# Design review: a minibinder against a RelE/ParE family toxin

The target was a type II toxin-antitoxin system RelE/ParE family toxin from unclassified Alphaproteobacteria.

Target sequence: MTSVRWTHSARRDYRNVLEWLNDRNPTAATRTADRIDDRLALLARMPQMGRSGRVEGTRELVISRTRYLVVYRFEETTDQILIVRLLHGAQRWPPG

Starting binder sequence: NEEEEENAEEFARLMARFYFIRYAKRMGGMSKEEILEKFRSQASLYGDDAAKIEKYLKELLNQ

Modelled complex:
Amino acid sequence: MTSVRWTHSARRDYRNVLEWLNDRNPTAATRTADRIDDRLALLARMPQMGRSGRVEGTRELVISRTRYLVVYRFEETTDQILIVRLLHGAQRWPPG
Amino acid sequence: NEEEEENAEEFARLMARFYFIRYAKRMGGMSKEEILEKFRSQASLYGDDAAKIEKYLKELLNQ
Repeated sequence: MTSVRWTHSARRDYRNVLEWLNDRNPTAATRTADRIDDRLALLARMPQMGRSGRVEGTRELVISRTRYLVVYRFEETTDQILIVRLLHGAQRWPPG
Repeated sequence: NEEEEENAEEFARLMARFYFIRYAKRMGGMSKEEILEKFRSQASLYGDDAAKIEKYLKELLNQ
């Protein structure tokens, strides 16, 4: 199974999303965490399932039934996925 | 660095909390050992963070 790693920014993104939701609606936060983790488990089995990303060398995976998008890289030589960002659909990407 | 370590700690605590809610509270009927085994079967999703997440999950399960 392909291993998954998280950038500093991606950890911060995921934490920010879940903390914001949990402060307002803990049930939605739990459901969103479930949906993100379920999609990432599928991604780990099919690392190339995401579409070609807007940033060269990245791919993008829509988290179904949410407005969130995972930006990631797949390193075939090490069999690793690197999660670069977790974005809400309204966020600009790439920056600037 | 210190900021990166804090970020990793905060991430691990949060993931452990949501994993605990999912399997200890929402599903019910699972023992502590079953929940930990379930987490370990999925630990690759968290990479280098997996050990910290398990540590905090154990703490939550022992409350």

All structures and binding effects described here were predicted by computation rather than measured.

## 1. Glu4 to Phe and Ala8 to Ser

The first step tried Glu4 to Phe with Ala8 to Ser in the binder's first helix; predicted binding dropped. Glu4 had only grazed target His8, whereas Phe4 lay against target His8 and Arg11. Ser8, like Ala8, hardly reached that arginine, and binder Asn7 lost its hydrogen bond to target Arg15. Removing an acid near these arginines may have cost more than the ring added, though neither mutation was tested alone.

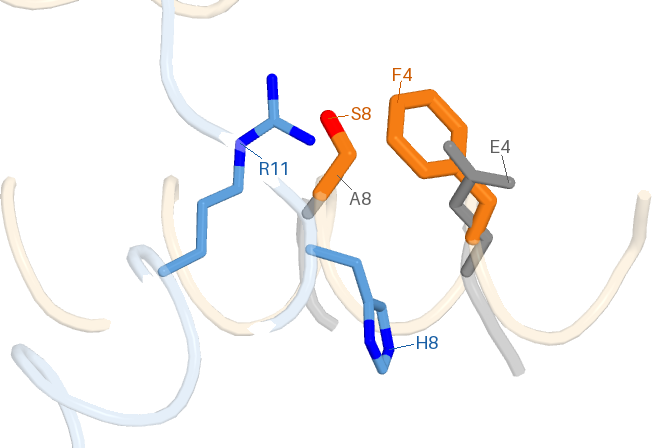
Glu4 to Phe and Ala8 to Ser beside target His8 and Arg11, with old side chains gray, new ones orange and target residues blue. Dashes in these pictures mark polar contacts in a single prediction; the description keeps to bonds found in a majority of the models.

## 2. Leu14 to Glu and Met15 to Ala

After Leu14 to Glu and Met15 to Ala, the binder was predicted to bind more loosely. Leu14 had rested on target Arg15, Leu18 and Glu19. Glu14 kept those neighbors but brought its negative charge close to target Glu19, while Ala15 gave up the methionine's contact with target Tyr14. Charge repulsion and lost nonpolar contact were both plausible causes.

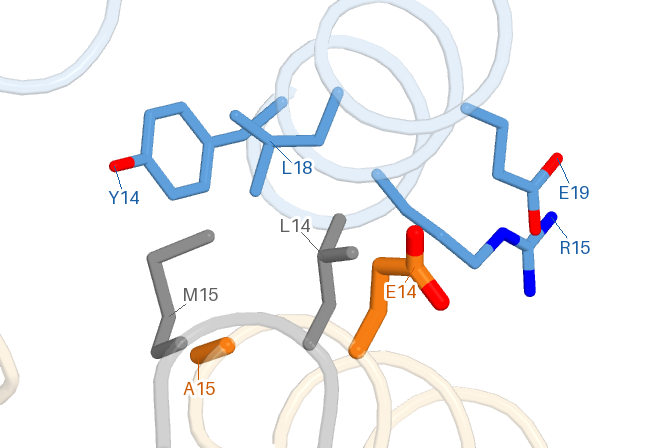
Leu14 to Glu and Met15 to Ala, with target Tyr14, Arg15, Leu18 and Glu19.

## 3. Arg22 to Trp and Ser44 to Ala

Relative to the best design so far, still the starting sequence, Arg22 to Trp with Ser44 to Ala weakened the modelled association. Arg22 had formed salt bridges with target Asp34 and Asp38, and Ser44 a backbone hydrogen bond with target Val4. The variant could not be placed reliably on the target, so its contacts offered no explanation.

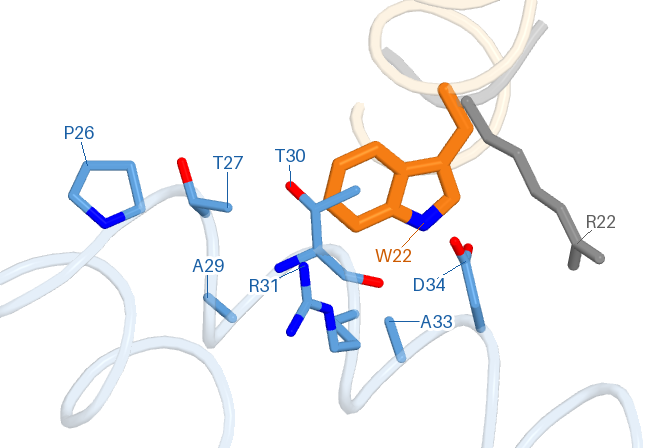
Arg22 to Trp, laid onto the earlier design's pose, near target Thr30, Arg31, Ala33 and Asp34.

## 4. Arg26 to Glu

This step tried Arg26 to Glu; computed binding held steady, and the mutation was not kept. The arginine's salt bridge with target Asp34 gave way to contact between Glu26 and target Thr30, while binder Arg22 exchanged target Asp38 for Asp37. Tolerance of a full charge reversal suggested that the bridge from position 26 contributed little, or was readily compensated.

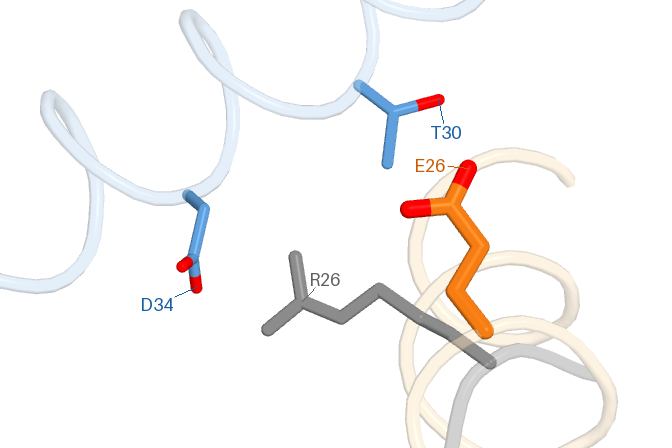
Arg26 to Glu beside target Thr30 and Asp34.

## 5. Glu3 to Tyr

After Glu3 to Tyr, looser binding was expected. Glu3 had made no lasting contact, and Tyr3 merely brushed target His8. Farther away, binder Ser44 lost its backbone bond to target Val4, and binder Arg22 its bridge to target Asp38. The local contacts did not explain the decline.

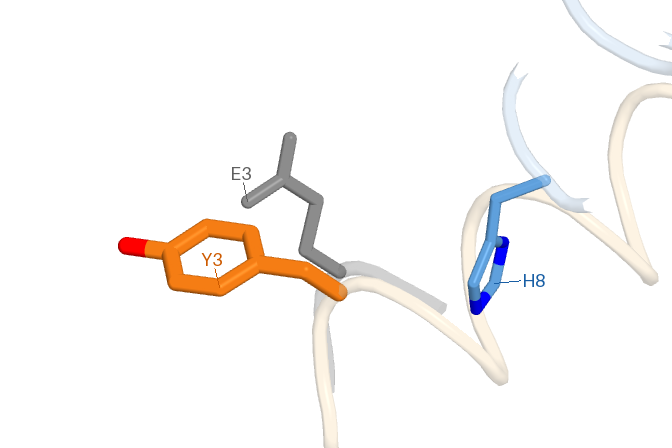
Glu3 to Tyr near target His8.

## 6. Leu45 to Lys

Compared with the best design so far, Leu45 to Lys in the second helix weakened the predicted association. Lys45 retained the leucine's backbone hydrogen bond to target Trp6 and its contact with target Ala41. It also reached target Asp37, but without a salt bridge, and binder Ser44 again let go of target Val4. An unpaired charge probably suited this partly nonpolar patch poorly.

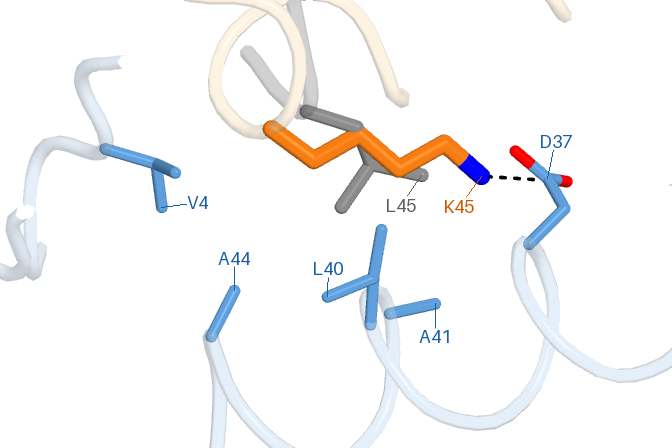
Leu45 to Lys among target Val4, Asp37, Leu40, Ala41 and Ala44.

## 7. Met15 to Ile

Met15 to Ile was tried next; modelled binding stayed about level. Both side chains leaned on target Tyr14, suggesting that a branched hydrophobic residue could do the methionine's job. Binder Leu14 lost contact with target Glu19 at no evident cost. The starting sequence remained the best design so far.

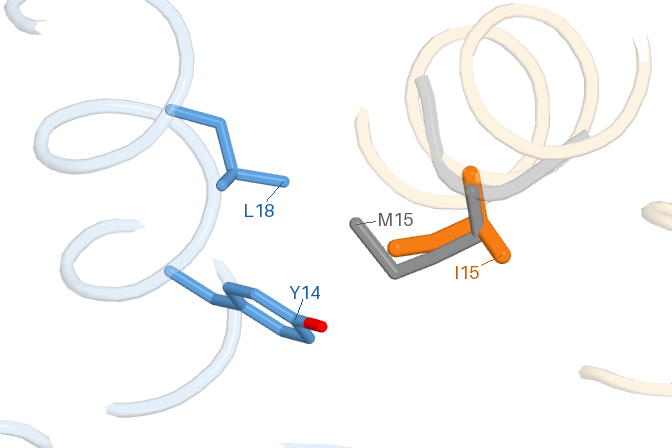
Met15 to Ile beside target Tyr14 and Leu18.

## 8. Ala8 to Lys

After Ala8 to Lys, the binder was predicted to bind tighter, and the mutation was carried forward. Where alanine had scarcely reached target Arg11, Lys8 lay against it, despite bringing like charges together. Lysine has a long hydrocarbon stem, and the added packing may have outweighed the repulsion. The gain came even though binder Asn7 lost its hydrogen bond to target Arg15.

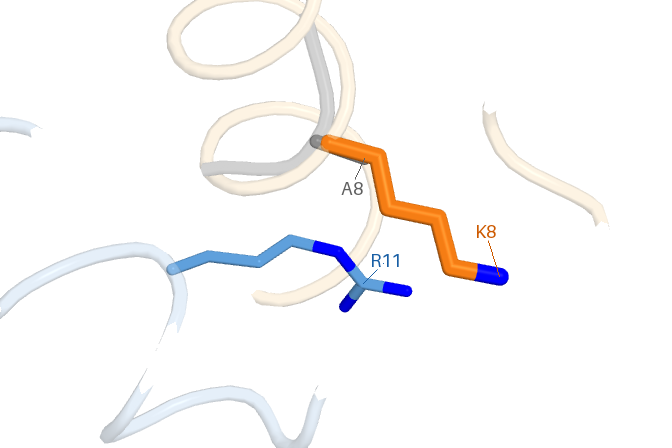
Ala8 to Lys beside target Arg11.

## 9. Met15 to Phe and Ser44 to Tyr

Relative to the Lys8 design, Met15 to Phe with Ser44 to Tyr weakened the computed association. Phe15 preserved contact with target Tyr14. Tyr44 met target Met1 and Ala44 but lacked the serine's backbone bond to target Val4, and binder Phe11 slipped off target Trp6. The added bulk may have shifted the binder's seating, although neither ring could be singled out.

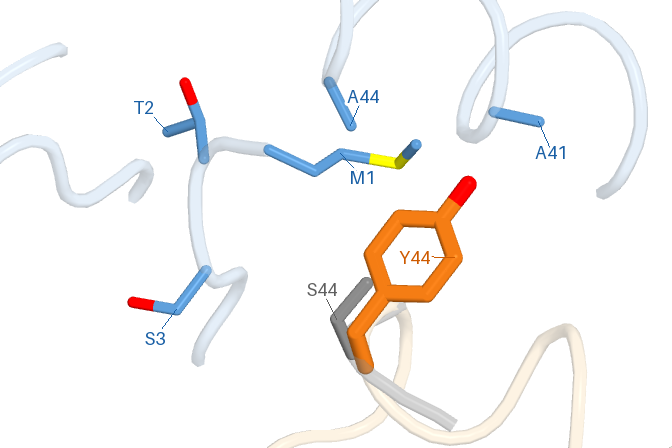
Ser44 to Tyr, with target Met1, Thr2, Ser3, Ala41 and Ala44.

## 10. Asn7 to Tyr

This step tried Asn7 to Tyr; predicted binding fell sharply. Asn7 had hydrogen-bonded to the backbone of target His8 while nestling against target Arg11. Tyr7 lost both interactions and spread across target His8, Arg12 and Arg15. Binder Arg26 also lost its bridge to target Asp34. A short amide apparently fitted close to the target's main chain in a way that a large ring could not.

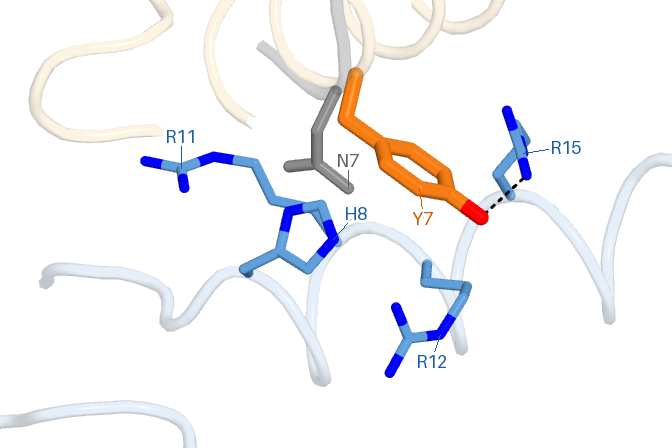
Asn7 to Tyr among target His8, Arg11, Arg12 and Arg15.

## 11. Phe18 to Gln

After Phe18 to Gln, tighter binding was expected, and Gln18 joined Lys8 in the best design so far. Phe18 had covered target Leu18, Asn22, Ala29, Thr30 and Ala33, of which the glutamine kept only Leu18 and Ala33. Binder Asn7 gained hydrogen bonds to target His8 and Arg15, and binder Leu14 reached target Tyr14, while the second helix lost hydrogen bonds to target Trp6 and Asp37. Removing the ring may have let the first helix settle better, but the contacts gave a mixed picture.

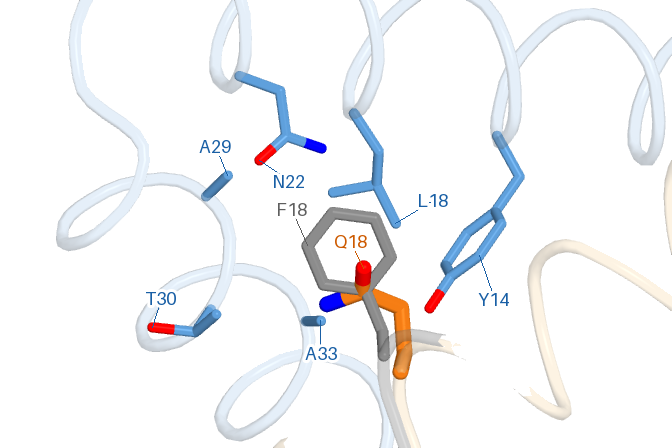
Phe18 to Gln, with target Tyr14, Leu18, Asn22, Ala29, Thr30 and Ala33.

## 12. Phe11 to Met and Leu45 to Ile

Against the best design so far, Phe11 to Met with Leu45 to Ile greatly weakened the modelled association. Phe11 had spanned target Trp6, Arg11 and Tyr14; Met11 held only the arginine. Ile45 kept the leucine's contact with target Ala41, added target Asp37 and Leu40, and restored the backbone bond to target Trp6. Lost aromatic packing at position 11 therefore seemed the likelier cause, though no variant isolated it.

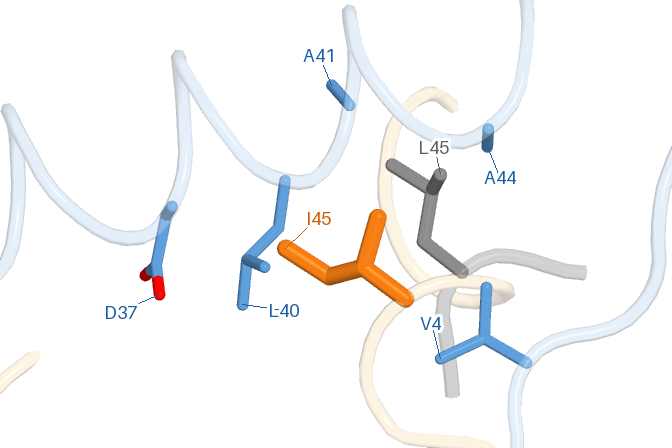
Leu45 to Ile among target Val4, Asp37, Leu40, Ala41 and Ala44.

## 13. Leu14 to Val and Arg22 to Pro

Leu14 to Val and Arg22 to Pro were tried together; computed binding rose sharply, and both were carried forward. Val14 stayed on target Arg15 and Leu18 but no longer reached target Tyr14. Pro22 gave up the arginine's bridges to target Asp34 and Asp38 and only skimmed target Thr30.

New hydrogen bonds linked binder Asn7 to target Arg11, and binder Gln18 to the backbone of target Glu19. Proline often bends a helix and valine is shorter than leucine, so either could have reseated the first helix. Their separate contributions remained unknown.

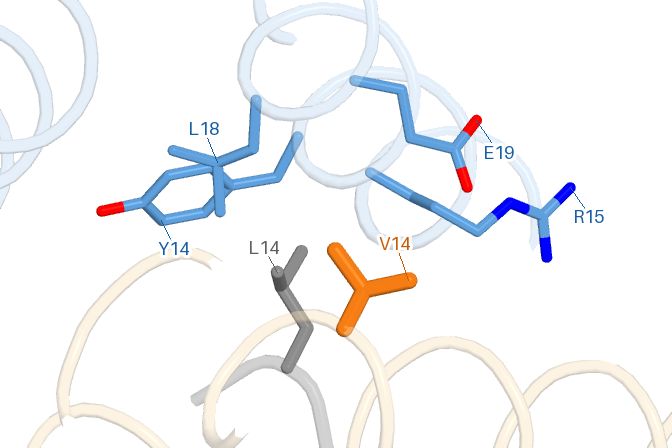
Leu14 to Val beside target Tyr14, Arg15, Leu18 and Glu19.

## 14. Gln18 to Asn

After Gln18 to Asn, the binder was predicted to bind much as before, so glutamine stayed. Gln18 had made hydrogen bonds with target Glu19 and Asn22, whereas the shorter amide simply rested against the latter. New contacts from binder Val14 to target Glu19, and from binder Pro22 and Tyr23 to target Thr30, may have made up the difference.

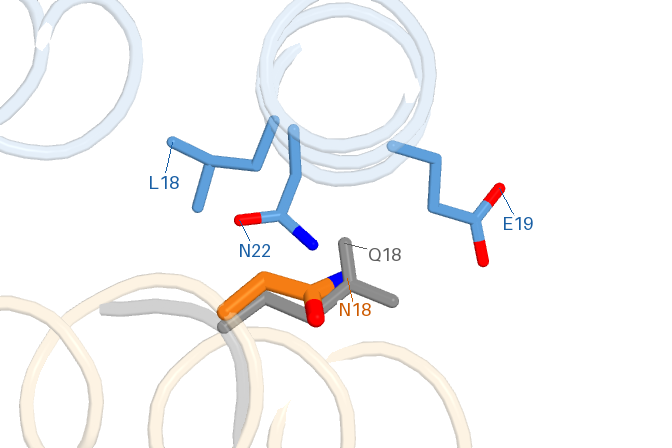
Gln18 to Asn near target Leu18, Glu19 and Asn22.

## 15. Glu10 to Asn

Relative to the best design so far, Glu10 to Asn left the predicted association essentially unaltered and was not adopted. Both residues lay against target Arg15. The salt bridge that Glu10 had made in the starting design was already absent, which may explain why its charge was dispensable.

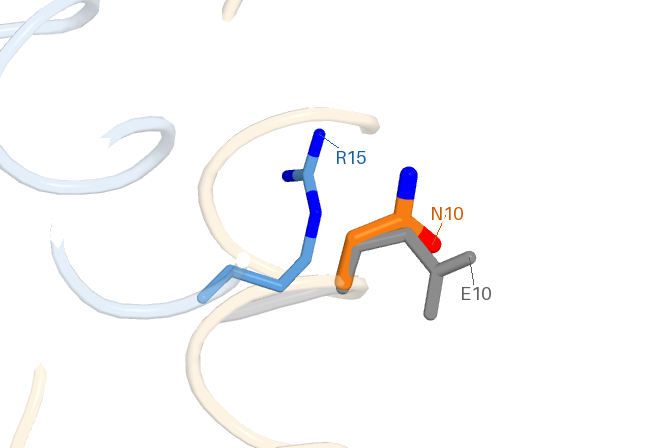
Glu10 to Asn beside target Arg15.

## 16. Glu4 to Asp and Pro22 to Gln

This step tried Glu4 to Asp with Pro22 to Gln; modelled binding dropped steeply. Glu4 had by now formed a salt bridge with target Arg11, which the shorter Asp4 failed to keep. Gln22 sat more fully on target Thr30 than proline had, but the hydrogen bonds gained in step 13 disappeared. Shortening the acid, removing the proline, or both may have undone that arrangement.

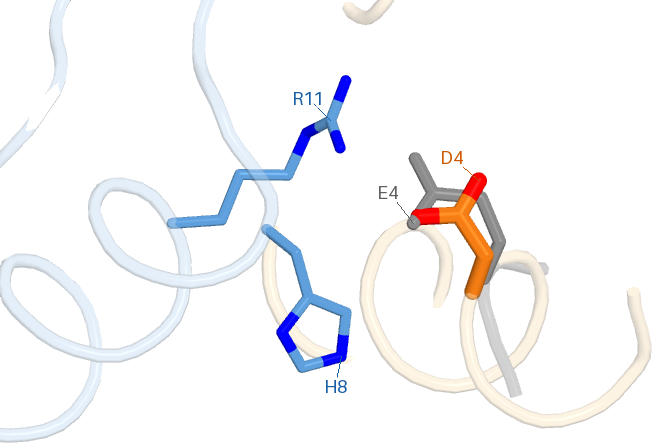
Glu4 to Asp near target His8 and Arg11.

## The resulting design and what the target wants

The best design overall came from step 13. It carried Ala8 to Lys, Leu14 to Val, Phe18 to Gln and Arg22 to Pro, and was predicted to bind far better than the start, with a confidently modelled interface.

Final binder sequence: NEEEEENKEEFARVMARQYFIPYAKRMGGMSKEEILEKFRSQASLYGDDAAKIEKYLKELLNQ

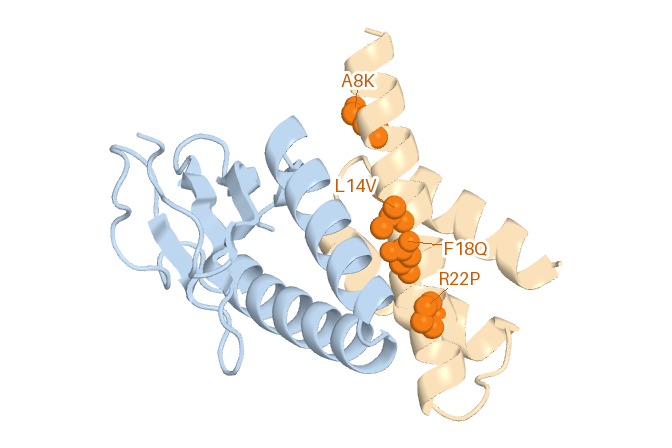
The whole final complex, with the target pale blue, the binder pale orange and side chains that differ from the start as orange spheres.

The predictions favored a binder that surrounded target Arg11, with a long acid at position 4, a small amide at 7, lysine at 8, an aromatic ring at 11 and an acid at 49. Along the same target helix, they favored a medium hydrophobic residue at binder position 15 against target Tyr14, and an amide over phenylalanine at binder position 18. Valine at 14 and proline at 22 were supported only as a pair.

In the final model, binder Leu45 sat on target Leu40 and Ala41 and bonded through its backbone to target Trp6. Binder Tyr19, Arg26 and Lys38 engaged target Asp34, binder Gln42 and Tyr46 hydrogen-bonded to target Asp37, and binder Asp48 paired with target Arg5. Of these polar side chains only Arg26 was varied, and its charge, like that of binder Glu10, appeared optional when tested.

The predictions disfavored tyrosine at binder positions 3 and 7 and lysine at 45. Paired mutations also cautioned, less directly, against an acid facing target Glu19 and against replacing binder Glu4, Phe11 or Ser44. Overall, they favored a closely fitted, hydrogen-bonded first helix over added bulk.